Designing a minibinder against an alpha galactosidase C-terminal beta sandwich domain-containing protein

A protein surface that mixes hydrocarbon, exposed backbone and charge poses a problem of compensation: a binder must cover the nonpolar patches while replacing the hydrogen bonds to water that polar groups lose. This site, on an alpha galactosidase C-terminal beta sandwich domain-containing protein from Actinomycetes, has all three features. All structures and outcomes here are computed, not measured, and the predicted effects on binding may be mistaken.

Target sequence: MDPSAGWALIHYDPDSAQPGTVQTKYYLLAQFTRHIRPGMRILDTGSDHAVAAYDPAARRLVLVAVNPGAAQTLTFDLSRFGQVTGGAGGLVPRWSTHTSGTGDLYTARRDTALDGKRLSVPFAEKSVQTFQIDGVVE

Starting binder, 86 residues: SEYKILPKSSQELYEEFDKAKSEDEMSKLAIQMIKAILREGLYRAAYLLFEIAFGGVDYDDFDSFEDYENYMKKEFQKIVDEVKNQ

The two are predicted to dock like this:
Amino acid sequence: MDPSAGWALIHYDPDSAQPGTVQTKYYLLAQFTRHIRPGMRILDTGSDHAVAAYDPAARRLVLVAVNPGAAQTLTFDLSRFGQVTGGAGGLVPRWSTHTSGTGDLYTARRDTALDGKRLSVPFAEKSVQTFQIDGVVE
Amino acid sequence: SEYKILPKSSQELYEEFDKAKSEDEMSKLAIQMIKAILREGLYRAAYLLFEIAFGGVDYDDFDSFEDYENYMKKEFQKIVDEVKNQ
């Protein structure tokens, strides 16, 4: 059985091929693979739909989260950390990919502000986002 | 707070993933990465990668989110069992 049915599965059809179908799966996976790297500390988020990875030398927290359904706002509570500043400028970089292949495709934005140690972010339906939060100290 | 390190032994898989050009190559590498992460006991990280790589997030394919999550966790458990039996 092929467990790849759904948002990441693209069959190449040479008669009707769309240039972005394989690209969509690549960039969905890049949400994880480009940001959660060997050697990082993996922290338990309490959710099967989010992973946190922490680099203490860089004071950098990476979150990768999946919204598998309808559009919604997700809130990440970072109160377990002693400091959370967001780094230079106070805006948190994020990368967004929509599974449809017609919206965001590993699209970088720097438009997200922390509210203290909380990060609330709208997620499009069936999307993955990655956040790089600097200035994070245990 | 307990933490576990994403294994350095997975570095070659990440490098090969950057070169993959087909859906089949990406899927095979994703499974290898999931298994490598599972061998370190990092079950939520492995599941998230599994969901990203293979998730059927179109709600219309399932009667409910519960059915979707049950299907996904059942399929993921097969990979977990393979790793435990090796």

The binder's N-terminal loop runs beside target residues 36–43. Helices 1 and 2 meet a helical stretch of the target, helix 3 covers a nonpolar patch around target F32, V51 and V66, and helix 4 reaches target D48, H49 and P68. Substitutions are always in the binder, and each variant is compared with the parent, the best design so far.

Variant 1. L48I, in helix 3, scores about level with the parent. Leucine touches target F32, H49, A50, V51, V64 and V66. Isoleucine, branching nearer the backbone, gives up F32, V64 and V66 and adds target D48. The patch appears to tolerate either aliphatic shape, but leucine stays.

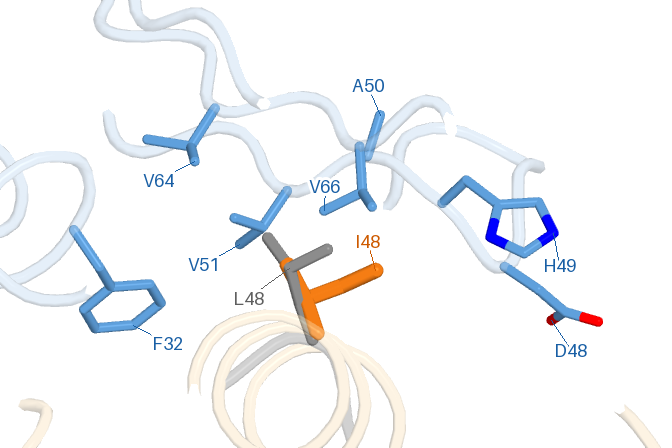
L48I beside target F32, H49, V51 and V66, with the old side chain gray, the new one orange and target residues blue. Only one of the repeated predictions is pictured each time, with dashes for its possible hydrogen bonds; the text counts only contacts that most of the models share.

Variant 2. Y3F, in the N-terminal loop, leaves predicted binding essentially unchanged. Tyrosine rests against target R41 and L43, whereas phenylalanine only grazes target R41 and I42. Neither the hydroxyl nor the closer contact seems to matter much, and the parent is kept.

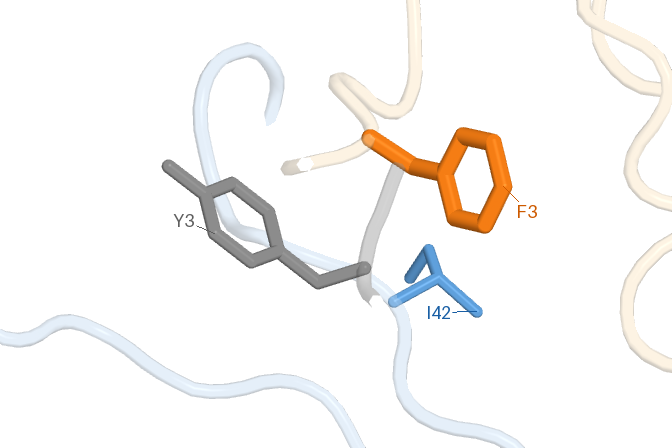
Y3F near target I42, with the old binder overlaid on the new pose.

Variant 3. L48Y, V57N and F65H together are predicted to weaken binding greatly. Binder Y48 keeps most of leucine's neighbors but loses target A50. In the loop after helix 3, N57 gives up valine's contacts with target T99 and K126, and in helix 4, H65 leaves target P68. Lost nonpolar contact is a plausible cause, though no single substitution can be blamed.

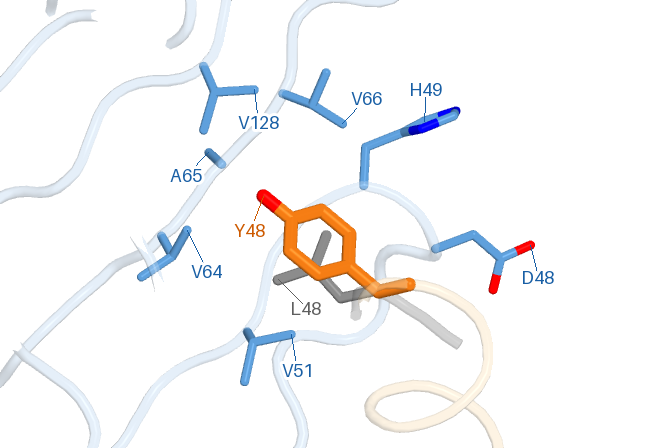
L48Y among target H49, V51, V64 and V66.

Variant 4. K4Q makes no appreciable difference to predicted binding and is not retained. This loop residue hydrogen-bonds to target I42, backbone to backbone, both before and after. Such a bond needs no particular side chain, which probably explains the tolerance.

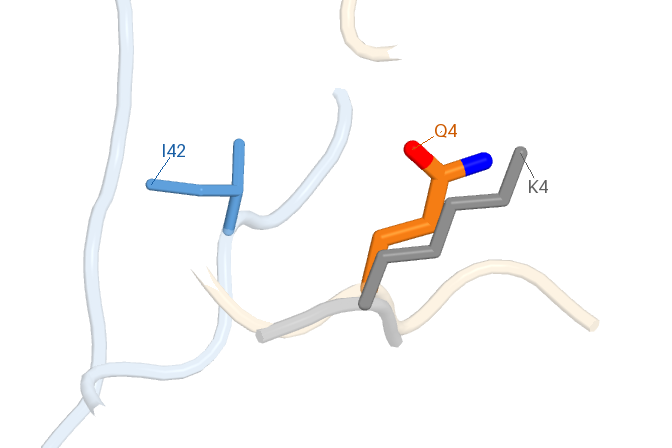
K4Q next to target I42.

Variant 5. With L48D, L49H and F54Y, all in helix 3, the binder is expected to be far weaker. In the parent, both leucines touch target F32, while binder F54 only skims target W7, A8 and K25. The variant cannot be placed reliably, so its contacts are unknown. Burying polar groups on a nonpolar patch would be costly, but that explanation is an inference.

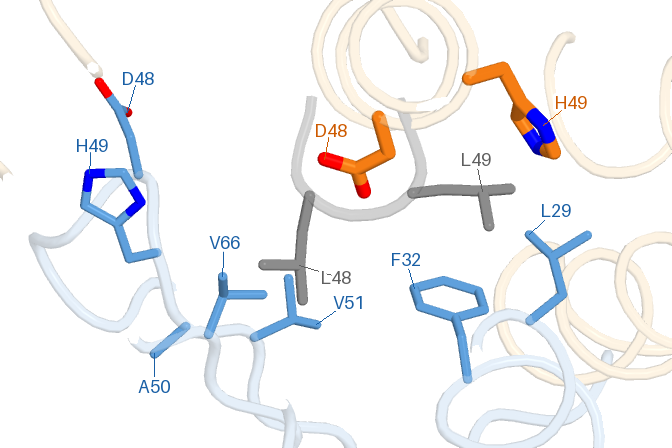
L48D and L49H near target F32, H49 and V51, with the variant overlaid on the parent's pose.

Variant 6. Y47F, in helix 3, scores much the same as the parent. Either ring lies against target D48, suggesting that the hydroxyl is dispensable. New contacts elsewhere, binder F65 with target H49 and binder I79 with target W7, bring no clear gain, so tyrosine remains.

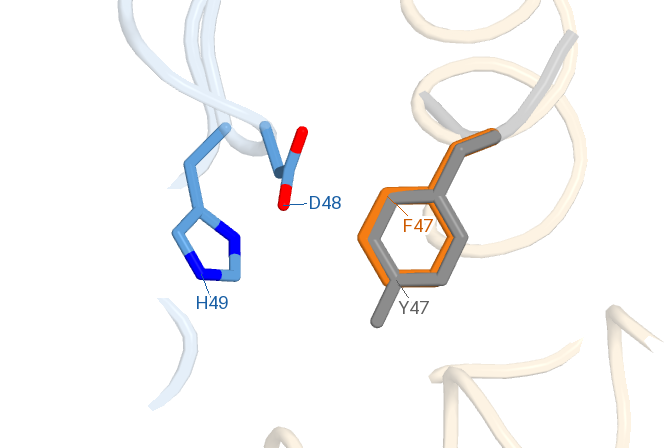
Y47F beside target D48 and H49.

Variant 7. M26I, in helix 2, is predicted to bind about as tightly as the parent, which stands. The shorter isoleucine keeps methionine's contacts with target K25 and Y26 but no longer reaches target V22. Binder A30 gains a contact with target L29, perhaps offsetting the loss.

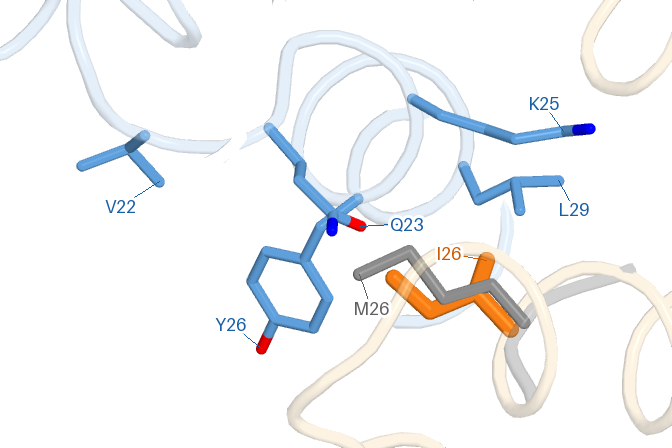
M26I near target V22, K25 and Y26.

Variant 8. I5Y, in the N-terminal loop, is predicted to strengthen binding. Isoleucine touches target G39 and R41; tyrosine keeps both and adds target M40. A broad, flat ring can cover backbone and the hydrocarbon portion of an arginine, which may account for the gain. This variant becomes the parent.

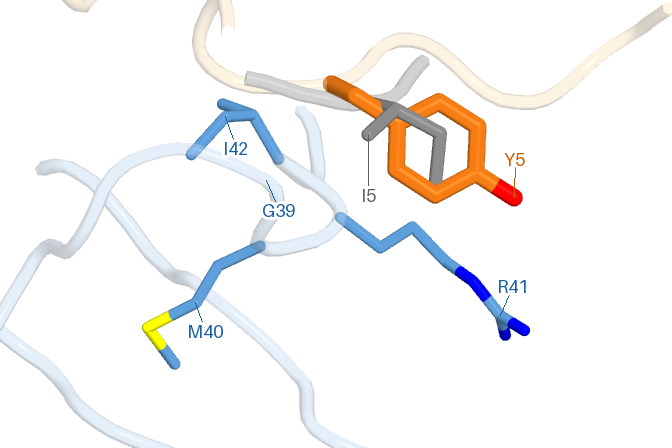
I5Y alongside target G39, M40 and R41.

Variant 9. The combination of F17D, L48Y and Y71T scores far below the new parent. In helix 1, D17 loses phenylalanine's contacts with target Y26, L29 and T33, and in helix 4, T71 loses tyrosine's contact with target S4. The binder shifts, and its Y48 leaves target F32, A50, V51 and V64, lying instead against L9, H49, V66 and P68 and hydrogen-bonding to H49. Disturbing two nonpolar patches at once probably outweighs that bond.

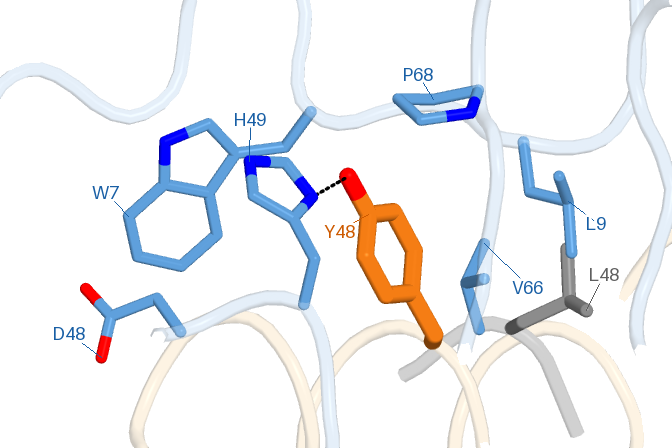
L48Y near target L9, H49, V66 and P68, with the old binder overlaid on the new pose.

Variant 10. E69Y, in helix 4, is expected to be neither a stronger nor a weaker binder. Glutamate hydrogen-bonds to target H49; tyrosine leans on that histidine and bonds to target D48 instead. The exchange appears even, and glutamate is kept.

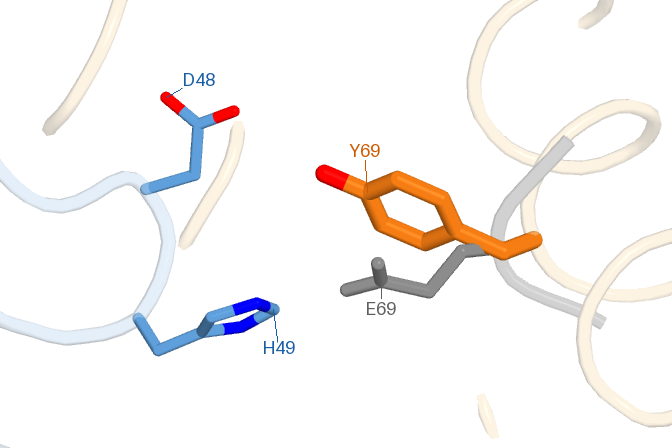
E69Y beside target D48 and H49.

Variant 11. Y14Q, in helix 1, is predicted to bind more weakly and is discarded. Tyrosine lies against target T33, R37 and P38 and hydrogen-bonds to the backbone of target I36. Glutamine reaches only T33, bonding to its backbone. Binder L6 also loses its backbone bond to target G39, and binder K8 its contact there, so the ring may help seat the neighboring loop.

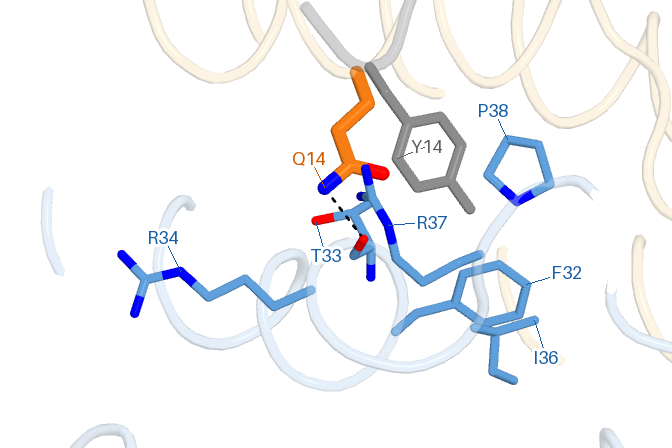
Y14Q near target T33, I36, R37 and P38.

Variant 12. R44Q, in helix 3, has little effect on predicted binding. Arginine forms salt bridges with target D44 and D48, while glutamine merely brushes that loop. The contacts do not explain the tie, although exposed ion pairs often yield little because water competes for both partners. Arginine stays.

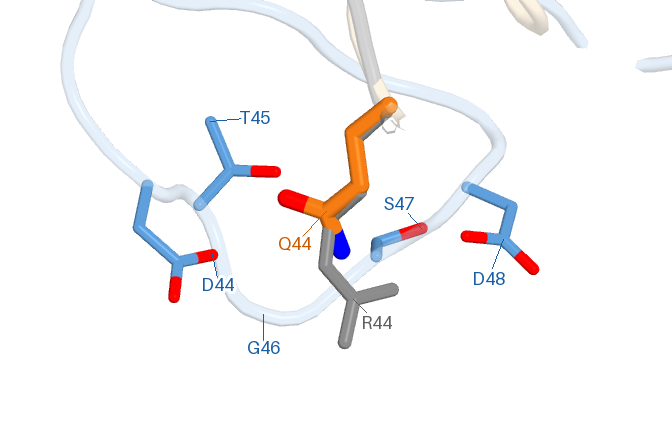
R44Q beside target D44, G46, S47 and D48.

Variant 13. Y5L, L48E and K73G give a binder that is expected to be much weaker. They remove the ring beside target M40, put a carboxylate where leucine meets the nonpolar patch, and delete the helix 4 lysine that pairs with target D48. Glycine may also destabilize that helix. The model finds no dependable binding arrangement, and the causes cannot be separated.

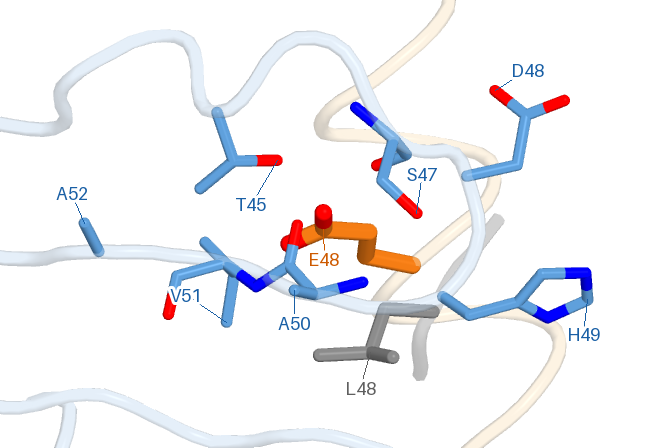
L48E near target D48, H49, A50 and V51, with the variant overlaid on the parent's pose.

Variant 14. Y5H, L48D and Y59F are together predicted to bind far more weakly. The binder moves, its H5 makes no lasting target contact, and loop residue F59 loses tyrosine's contact with target K126. Binder D48 hydrogen-bonds to target H49 but otherwise keeps only target V66. As in variants 5 and 13, an acid at position 48 accompanies a large loss, though never as the sole substitution.

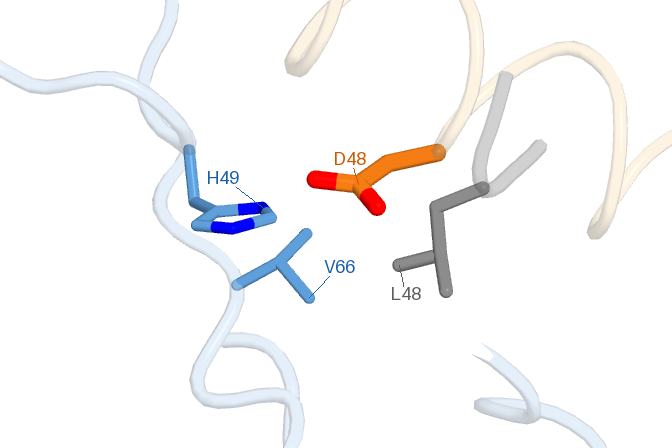
L48D near target H49 and V66, with the old binder overlaid on the new pose.

Variant 15. E51D, in helix 3, scores on a par with the parent and is not adopted. Glutamate hydrogen-bonds to target H49 and touches target V66; aspartate, one methylene shorter, hardly reaches either. Binder E69 also loses its bond to H49, suggesting that these polar contacts contribute little.

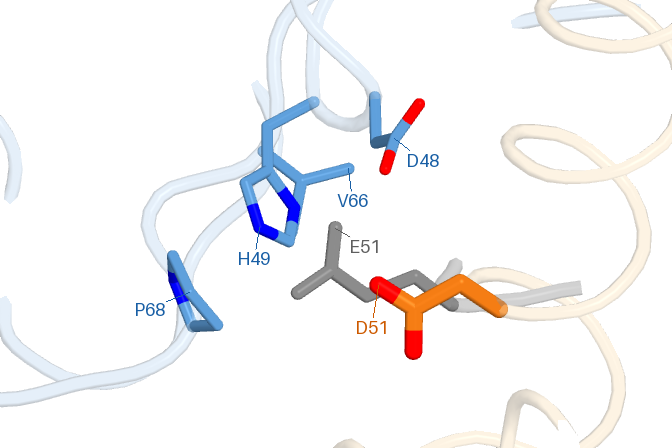
E51D beside target H49 and V66.

Variant 16. L6I, G56V and V57S score above the parent and are carried forward. Binder I6 preserves leucine's contacts with target I36, R37, P38 and I42 and its backbone bonds to target G39 and M40. After helix 3, glycine 56 only grazes target T99, whereas valine nestles against target L28, V66, T99 and K126. Position 57 makes only glancing contact before and after. The added nonpolar contact at 56 is the likeliest explanation, but no variant isolates it.

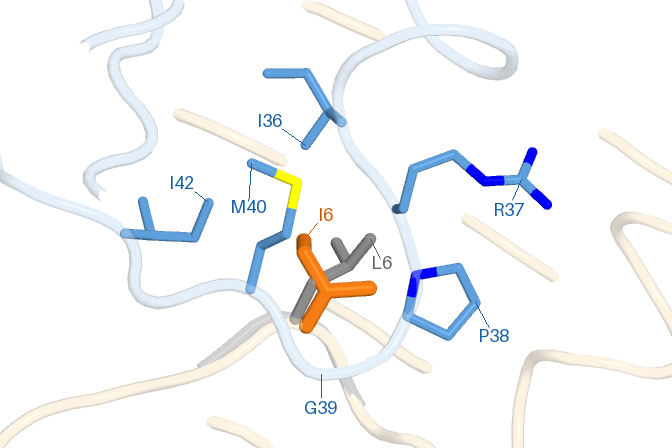
L6I among target I36, R37, P38 and I42.

The best design overall is variant 16, carrying I5Y, L6I, G56V and V57S. It scores far above the starting binder, and its interface is predicted with confidence.

Final binder: SEYKYIPKSSQELYEEFDKAKSEDEMSKLAIQMIKAILREGLYRAAYLLFEIAFGVSDYDDFDSFEDYENYMKKEFQKIVDEVKNQ

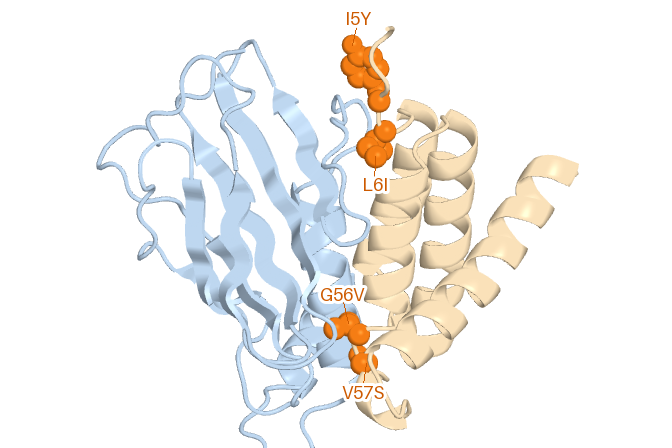
The final complex, with the target pale blue, the binder pale orange and side chains that differ from the start shown as orange spheres.

Against this target, the predictions favor nonpolar coverage supported by backbone hydrogen bonds. The clearest preferences are for tyrosine at binder position 5, along target G39–R41, and at 14, against target T33 and I36–P38. Between them, leucine or isoleucine at 6 sits in a loop whose backbone pairs with the target's. Position 48 suits either of these aliphatic residues over the patch around target V51. With less direct evidence, the predictions also favor keeping F17 and L49 hydrophobic and placing valine at 56, toward target L28 and V66.

Binder positions 3, 4, 26, 44, 47, 51 and 69 each tolerate the substitution tried, even where a salt bridge or hydrogen bond is lost. The predictions argue against trading the ring at 14 for glutamine and, on the evidence of combined substitutions only, against an acid or tyrosine at 48 or polar residues at 17 and 49.